A histidine on a surface loop, with a tryptophan and an arginine nearby, marks the site that this nanobody (VHH) is modelled to occupy. The target is a farnesoic acid O-methyl transferase domain-containing protein from a Deltaproteobacteria bacterium. All structures and binding effects here are model predictions, and experiments might show something different.

Target sequence: MSGNQKRSRRRGTSSSALRSAPAGGRFGQASLLLLSAALMAACSRKEENLAAMPFFDDFNRAEFGPHWSGDPVWRIQDGEVTVAGAQNRPLWLRASLPDDSVIELTARSESPDGDIKFEIYGNGRDHASGYILIFGGWKNSISCIARLDEHGADRQELARPGMVEPGRSYRMKVVRRDKVLKWYVDGKLLLDYYDSEPLRGPGHDRFAFNDWAARLFFDDLRVRAATPQDP

Starting nanobody sequence: EVQLVESGGGLVQAGESLRLSCAASGSISNVDAVGWYRQPPGKQREGVAAILRFDRIRYAESVKGRFAISKANAKNTVYLQMNSLRPEDTAVYYCKVDRDDDLYWGQGTQVTVSS

Computed backbone of the complex, before any changes:
Amino acid sequence: MSGNQKRSRRRGTSSSALRSAPAGGRFGQASLLLLSAALMAACSRKEENLAAMPFFDDFNRAEFGPHWSGDPVWRIQDGEVTVAGAQNRPLWLRASLPDDSVIELTARSESPDGDIKFEIYGNGRDHASGYILIFGGWKNSISCIARLDEHGADRQELARPGMVEPGRSYRMKVVRRDKVLKWYVDGKLLLDYYDSEPLRGPGHDRFAFNDWAARLFFDDLRVRAATPQDP
Amino acid sequence: EVQLVESGGGLVQAGESLRLSCAASGSISNVDAVGWYRQPPGKQREGVAAILRFDRIRYAESVKGRFAISKANAKNTVYLQMNSLRPEDTAVYYCKVDRDDDLYWGQGTQVTVSS
């Protein structure tokens, strides 16, 4: 079995007979119309496979499944998401965030450098396509909320060295209402952020966990629409 | 290691302009960001303006339209033109270079805007 990769090829047969799909040569106008309809239906089904709101994931399983998209460096281990060395290749949730939302998650870092990070209202593909939230970044020296680039001077930051204790779990809650993000850690307001041009609409409706180098763990993600009773 | 020295601070009246300079001891052409932060009296340090990779520019909301950042790579110098100054712009202004995992800061220059 080993080394067959290959495929002990079905050498003589596979090439010509399959290509002759002569059925294709006999396709009338009806066959062409059916193919077009199937393509349109396939696009609709892809959109229907997005996770619905409210969303909850406790990661009590072996594989991520269809609601998550990311590099294989991201794994589930003992009921938690874990990663190291992702180098800003985020793990994206395949769901459309509400315009105003409450997002909760549990996170920890096993690194003295801290560097717990996640992204909200991005495009579902690229790092730094939305807001970037970093707890204990830059060798555990600052925390911030940044817009479209974590190095920008328009980020809101808190400079408090050593804020992330290695191995300690933190419960995080982010509330977006209109132009304001509020970020709580263990029930205490860490930072808020005002954006006069809020990131919303197409290309700004996805959530991701992220990582650069640190060994991070995430769990118990909850996402829902904000209500008037929320902060 | 990069050393940064700010200059151009001083006392001005509200509505006036001031230009800050930051001289770097090394190249600033290949960094993640170079820019300006400020610390108002009794408050935490906050971002003002930065030039990022590929010459993208970011400003804090409070200074958009009034301040302009620029750099001269050949001189390893970053500038901050501050127009329409307000009393709330009073702060120590720091130059910063963000290179990989390291942050480098200048010693700061005082800007005081009297009403």
């Amino acid at each position: 079995m080993s080394g067959n990769q290959k495929r002990s090829r079905r050498r003589g047969t596979s090439s010509s007979a399959l290509r002759s799909a002569p059925a294709g040569g006999r396709f009338g106008q009806a066959s062409l119309l059916l193919l077009s309809a199937a393509l349109m239906a396939a696009c609709s089904r892809k959109e229907e496979n997005l996770a619905a709101m409210p969303f909850f994931d406790d990661f009590n399983r072996a594989e991520f499944g269809p609601h998550w998209s990311g590099d294989p460096v991201w794994r589930i281990q003992d009921g938690e998401v874990t990663v190291a060395g992702a180098q800003n290749r985020p793990l994206w949730l395949r769901a459309s965030l509400p315009d105003d939302s409450v997002i909760e998650l549990t996170a920890r870092s096993e690194s003295p450098d801290g560097d717990i990070k996640f992204e909200i209202y991005g495009n579902g593909r690229d790092h730094a396509s939305g807001y970037i939230l970093i707890f204990g970044g830059w060798k555990n020296s600052i925390s911030c909320i940044a817009r479209l680039d974590e190095h920008g001077a328009d980020r809101q930051e808190l400079a408090r060295p050593g804020m992330v204790e290695p191995g300690r779990s933190y419960r995080m809650k982010v509330v977006r209402r209109d132009k304001v993000l509020k970020w709580y850690v263990d029930g205490k307001l860490l930072l808020d952020y005002y954006d006069s041009e809020p990131l919303r609409g197409p290309g700004h409706d996805r959530f991701a966990f992220n990582d650069w180098a640190a060994r991070l763990f995430f769990d118990d993600l909850r996402v829902r629409a904000a209500t008037p009773q929320d902060p | 290691e990069v050393q940064l020295v700010e200059s151009g601070g001083g006392l001005v009246q509200a509505g006036e302009s001031l230009r800050l300079s930051c001289a770097a001891s090394g190249s600033i052409s290949n960094v993640d960001a170079v820019g300006w932060y400020r610390q108002p009296p009794g408050k935490q340090r906050e971002g003002v303006a930065a030039i990022l990779r590929f010459d993208r520019i970011r400003y804090a909301e409070s200074v958009k339209g009034r301040f302009a950042i620029s750099k001269a790579n050949a001189k390893n110098t970053v500038y901050l033109q501050m127009n329409s100054l307000r009393p709330e712009d009073t702060a120590v202004y720091y130059c910063k270079v963000d290179r990989d995992d390291d942050l480098y800061w200048g010693q700061g220059t005082q800007v005081t805007v009297s009403s």

Residues are numbered sequentially along each chain, not by an antibody scheme. In the starting complex, target His151 meets binder Asp32 of CDR1, Leu52 of CDR2 and Asp98 of CDR3. CDR2 lies along the target loop from Asp149 to Asp154, CDR3 faces target Trp138 and Lys139, and framework Tyr37 hydrogen-bonds to target Arg155. Each mutant is made from, and compared with, the working design, meaning the best one so far.

The first mutant changes binder arginine 58 to leucine and aspartate 98 to arginine, and its predicted binding is weaker. Arg58, in CDR2, rests against target Gly152 and Asp154, while Asp98 hydrogen-bonds to target Trp138 and His151. The mutant cannot be placed reliably, so its contacts are unknown. An arginine at 98 could be repelled by target Arg155, but either substitution may be responsible.

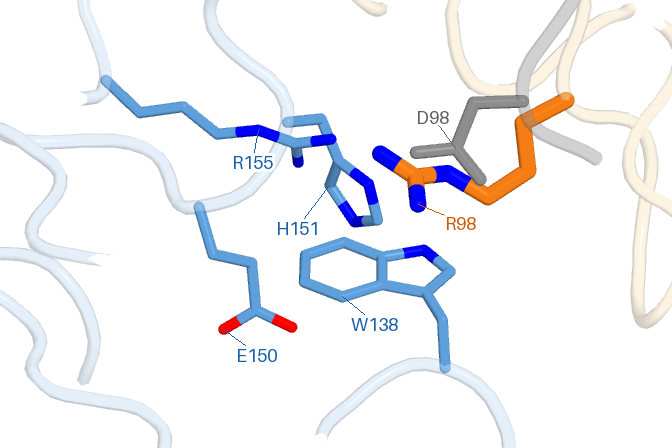
Aspartate 98 to arginine, laid onto the earlier pose near target Trp138, His151 and Arg155, with the old side chain gray, the new one orange and target residues blue. Here and below, any dashes link polar atoms that lie close in one sampled model; the text follows the consensus of the predictions, so the two can differ.

Changing aspartate 101 to arginine in CDR3 is predicted to destabilize the complex. The aspartate lies against target Lys139, and the mutant has no dependable pose. Bringing a positive charge up to that lysine is a plausible cause.

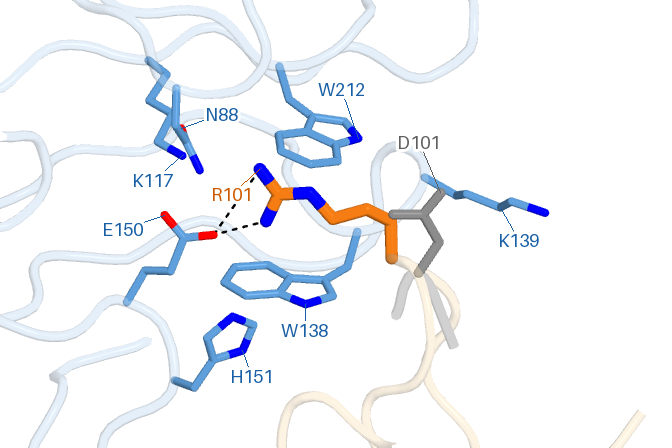
Aspartate 101 to arginine, with target residues including Lys117, Trp138, Lys139 and Trp212.

With aspartate 101 to asparagine, computed binding goes down, again without a trustworthy pose. The amide keeps roughly the shape of aspartate but has no charge, so in this background the acid may help hold CDR3 near target Lys139. Both substitutions at 101 are dropped.

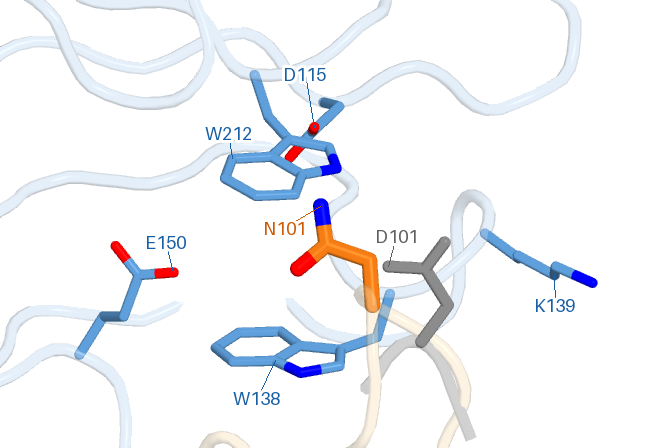
Aspartate 101 to asparagine, with target Asp115, Trp138, Lys139 and Trp212.

Tyrosine 59 to phenylalanine, in CDR2, scores above the working design. Only a hydroxyl is removed, and either ring just grazes target Asp154, so the contacts do not explain the gain. Phe59 is carried forward.

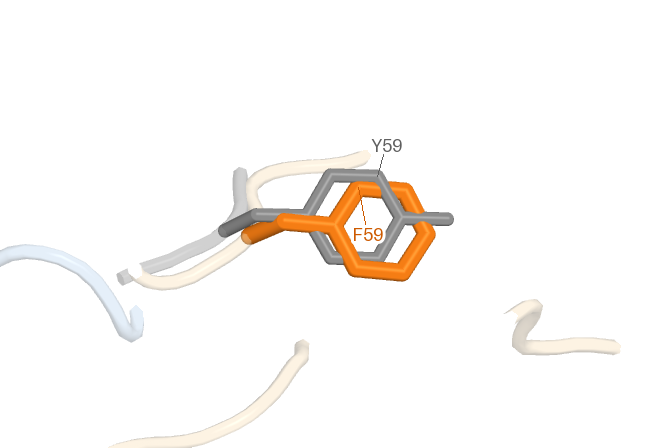
Tyrosine 59 to phenylalanine, with no target residue close enough to be drawn.

When aspartate 98 is changed to glutamate, predicted binding is stronger. The glutamate keeps the hydrogen bond to target His151, meets Trp138 through packing in place of a hydrogen bond, and forms a new salt bridge with Arg155. Its extra methylene probably gives the carboxylate the reach needed for that arginine. Binder Asp101 now lies near the like charge of target Asp113, but the net effect is favorable and Glu98 is kept.

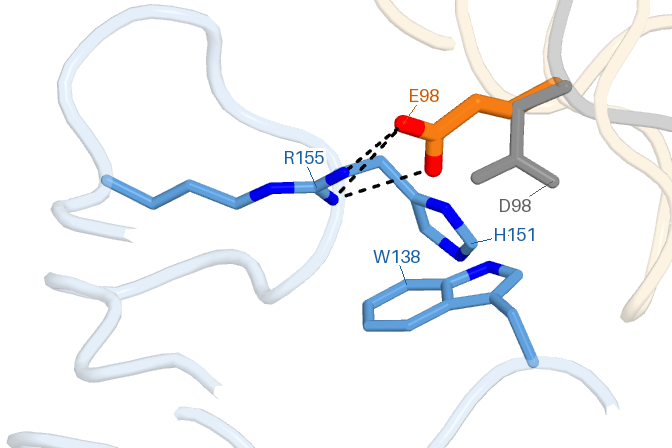
Aspartate 98 to glutamate, with target Trp138, His151 and Arg155.

Arginine 58 to asparagine, together with aspartate 101 to methionine, is predicted to stabilize the complex. Where the arginine only leans on the target loop, Asn58 hydrogen-bonds to the backbone of Ala153 and Asp154 and to the Asp154 side chain, while still touching Gly152. A short amide can both donate and accept hydrogen bonds, which suits an exposed backbone. Met101 stays against target Lys139 and removes the close approach of like charges at Asp113. This mutant cannot separate the two effects, and both substitutions enter the working design, in which Glu98 also hydrogen-bonds to target Trp138.

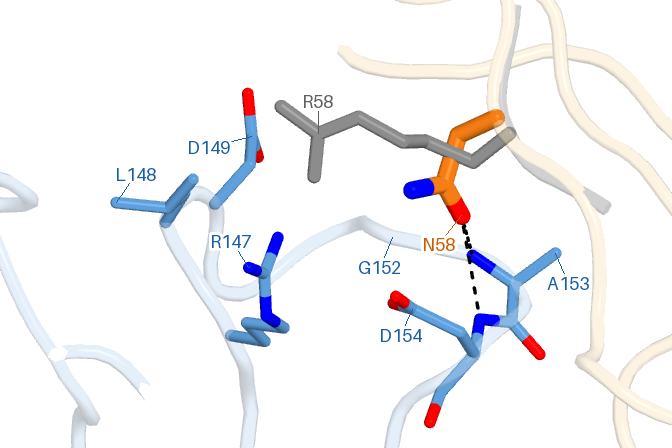
Arginine 58 to asparagine, with the target loop including Asp149, Gly152, Ala153 and Asp154.

Asparagine 58 to phenylalanine scores far below the working design. The ring lies against target Ala153 and Asp154 but cannot reproduce the amide's hydrogen bonds. Binder Leu52 also loses its packing with target His151, and Glu98 its packing with Trp138, which suggests that the bulk disturbs the wider interface. Asn58 stays.

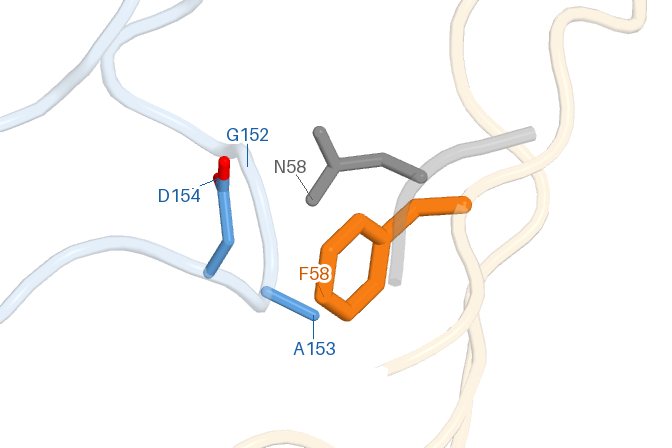
Asparagine 58 to phenylalanine, with target Gly152, Ala153 and Asp154.

Aspartate 102 to tyrosine, in CDR3, leaves computed binding about the same. A salt bridge with target Lys139 gives way to packing against the same lysine, and the two interactions may be of similar value here. The working design keeps Asp102.

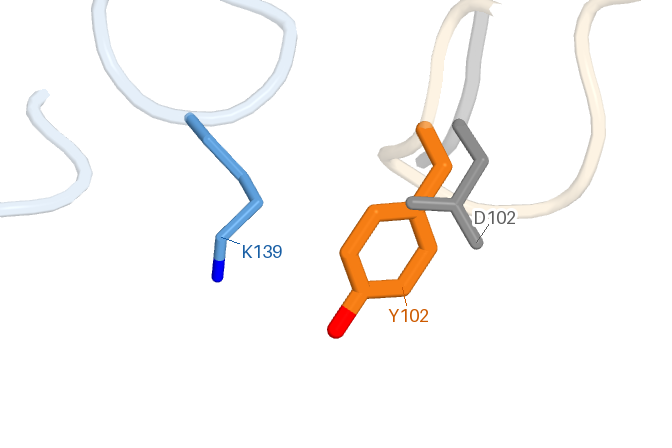
Aspartate 102 to tyrosine, with target Lys139.

For alanine 33 to serine, in CDR1, predicted binding is essentially unchanged. Both small side chains only brush target His151. Binder Met101 picks up a contact with target Trp212 to no evident benefit, and the serine is not adopted.

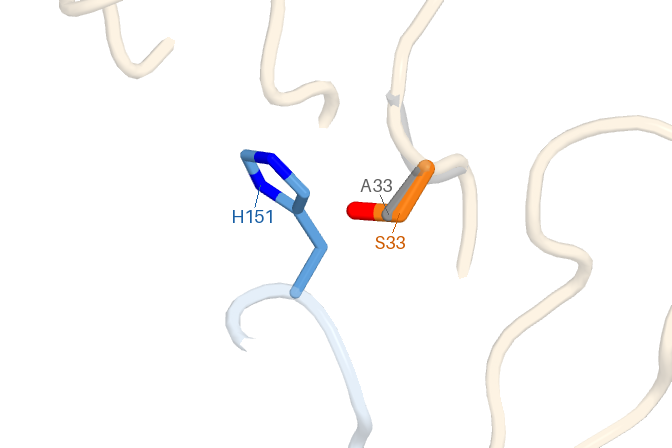
Alanine 33 to serine beside target His151, with the old binder laid onto the new pose.

Computed binding goes down sharply with glutamate 98 to phenylalanine. The ring still touches target Trp138, His151 and Arg155, and binder Ala33 gains a contact with His151, but the glutamate's hydrogen bonds and salt bridge are gone. Filling this space is apparently no substitute for satisfying the polar groups around it, so Glu98 remains.

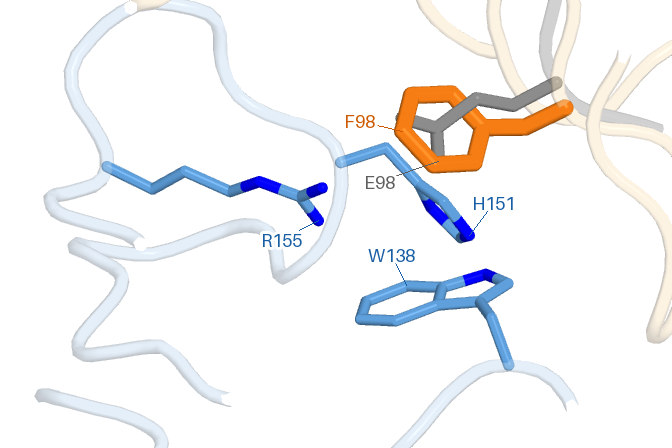
Glutamate 98 to phenylalanine, with target Trp138, His151 and Arg155.

The mutant combining alanine 33 to proline with leucine 103 to glutamate is predicted to destabilize the complex severely. Its pose is too uncertain to interpret. Proline could distort the CDR1 backbone beside target His151, and glutamate puts a charge where Leu103 of CDR3 makes hydrophobic contact with target Trp138. Either could account for the loss, and neither is kept.

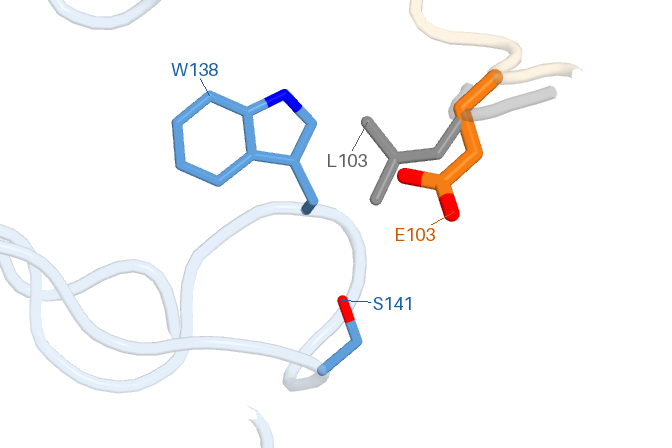
Leucine 103 to glutamate, laid onto the earlier pose, with target Trp138 and Ser141.

With asparagine 58 to tyrosine, predicted binding is much weaker. Despite its hydroxyl, the tyrosine makes none of the asparagine's hydrogen bonds and hardly reaches target Asp154. New contacts from binder Tyr37 to target Ala153 and from Met101 to Trp212 do not compensate. As with phenylalanine, a large ring seems a poor match for this loop, and the substitution is discarded.

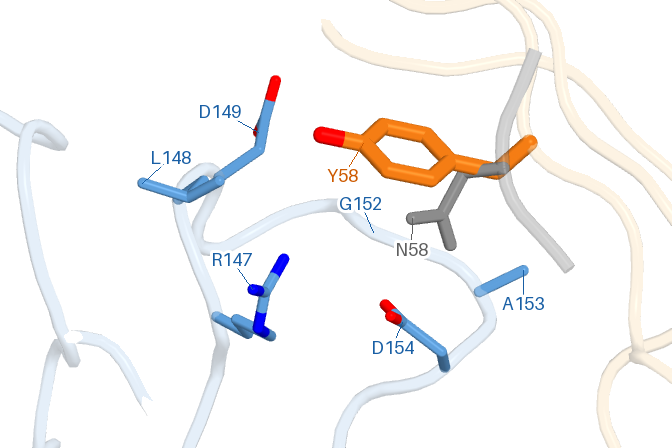
Asparagine 58 to tyrosine, with the target loop including Asp149, Gly152, Ala153 and Asp154.

Phenylalanine 54 to asparagine, paired with methionine 101 to aspartate, scores about level with the working design. Position 54, in CDR2, has no lasting target contact with either residue. The restored Asp101 touches target Trp138 and Lys139 and again approaches the negative charge of Asp113. Unless the two substitutions offset each other, methionine offers little over aspartate, which hints that Asn58 supplies most of their earlier joint gain. The working design is unchanged.

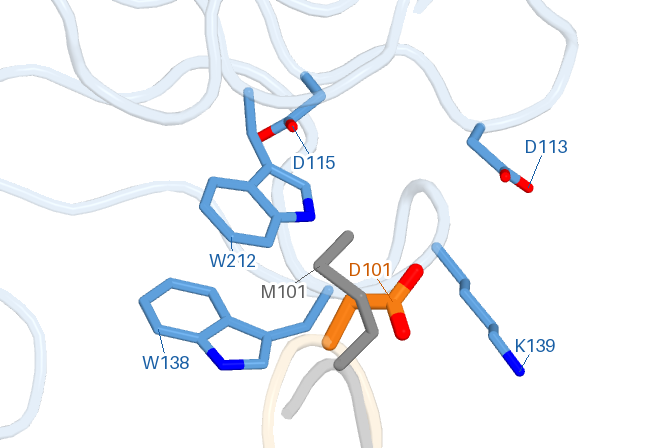
Methionine 101 to aspartate, with target Asp113, Trp138, Lys139 and Trp212.

Aspartate 32 to glutamine with lysine 96 to glutamate sends computed binding down steeply. Asp32 sits against target His151, and Lys96, in CDR3, is close to the like charge of target Arg155. Reversing that charge looks helpful on paper, yet the mutant yields no reliable pose. Glutamine may fit poorly at the histidine, or Lys96 may be needed to balance the acidic CDR3 around it. The cause is unresolved, and both original residues stay.

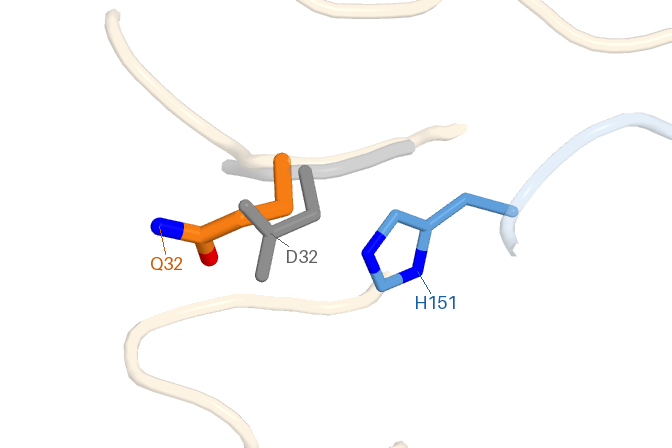
Aspartate 32 to glutamine, laid onto the earlier pose, with target His151.

Leucine 103 to valine scores below the working design. Both residues contact target Trp138, but the shorter, β-branched valine probably covers the indole ring less well. Leu103 is retained.

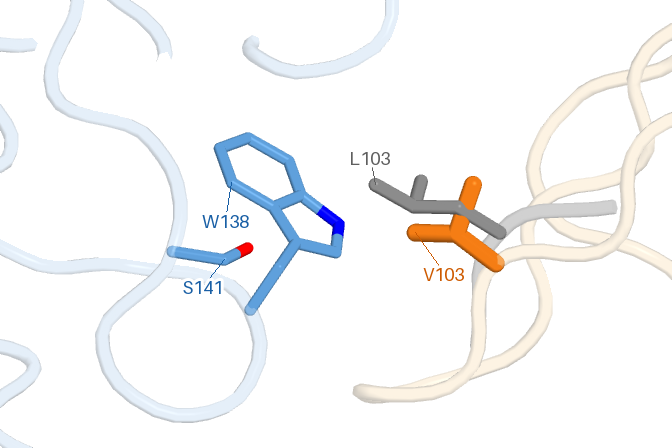
Leucine 103 to valine, with target Trp138 and Ser141.

Aspartate 100 to asparagine, in CDR3, makes no appreciable difference to predicted binding. Either side chain has only marginal contact with target Trp138 and His151, so the charge appears dispensable. The substitution is not carried forward.

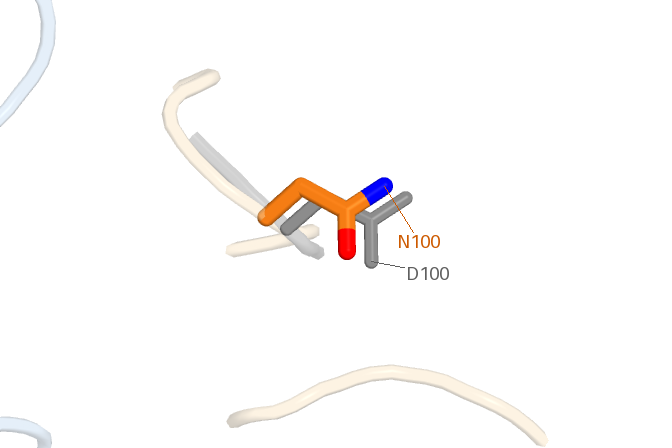
Aspartate 100 to asparagine, with no target residue close enough to be drawn.

Aspartate 100 to glycine likewise leaves computed binding about where it is. The faint contact with target Trp138 and His151 persists without a side chain, consistent with a position at the fringe of the interface. Asp100 stays.

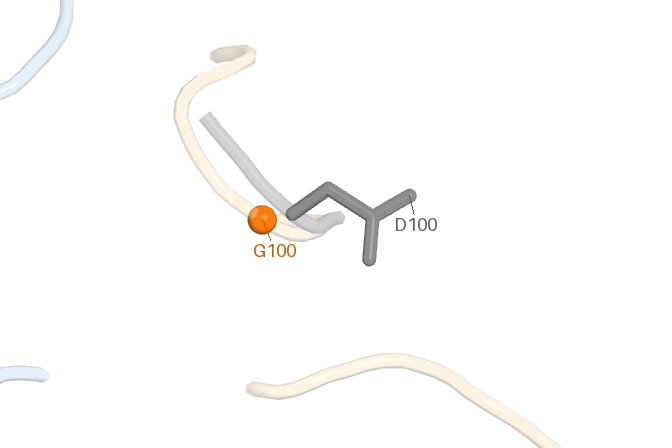
Aspartate 100 to glycine, with no target residue close enough to be drawn.

The best design overall carries arginine 58 to asparagine, tyrosine 59 to phenylalanine, aspartate 98 to glutamate and aspartate 101 to methionine. It scores far above the starting nanobody, and its interface is predicted with confidence.

Final nanobody sequence: EVQLVESGGGLVQAGESLRLSCAASGSISNVDAVGWYRQPPGKQREGVAAILRFDRINFAESVKGRFAISKANAKNTVYLQMNSLRPEDTAVYYCKVERDMDLYWGQGTQVTVSS

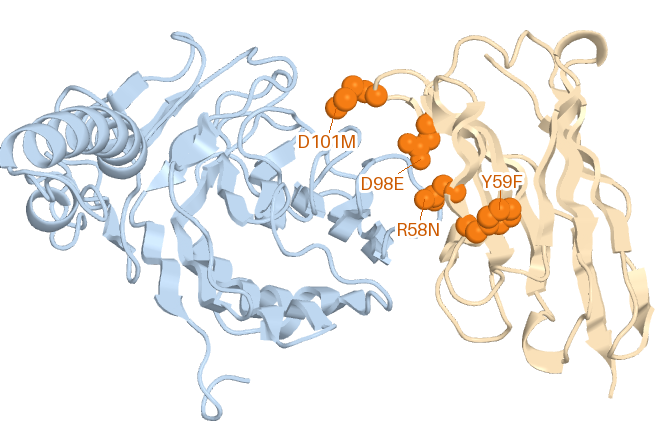
The whole final complex, with the target pale blue, the binder pale orange and the side chains that differ from the start as orange spheres.

The predictions favor a binder that meets this site with well-fitted polar groups. Binder position 98 is best served by an acid long enough to reach target Arg155 while hydrogen-bonding to His151 and Trp138, and position 58 by a small amide that pairs with the loop at Ala153 and Asp154. Leucine at 103 is preferred over valine against target Trp138, and phenylalanine over tyrosine at 59, for reasons the contacts leave open. Binder Tyr37, Leu52 and Arg56 keep their contacts with target Arg155, the His151 loop and Asp149, respectively, although none is tested by substitution. Positions 100 and 102 tolerate the changes tried, as does serine at 33. Position 101 accepts methionine or aspartate in the improved background, whereas arginine and asparagine are disfavored in the starting one. The clearest things to avoid are aromatic rings at 58 or 98, which trade hydrogen bonds for mere contact. Proline 33 with glutamate 103, and glutamine 32 with glutamate 96, are also strongly disfavored, though they are tested only as pairs.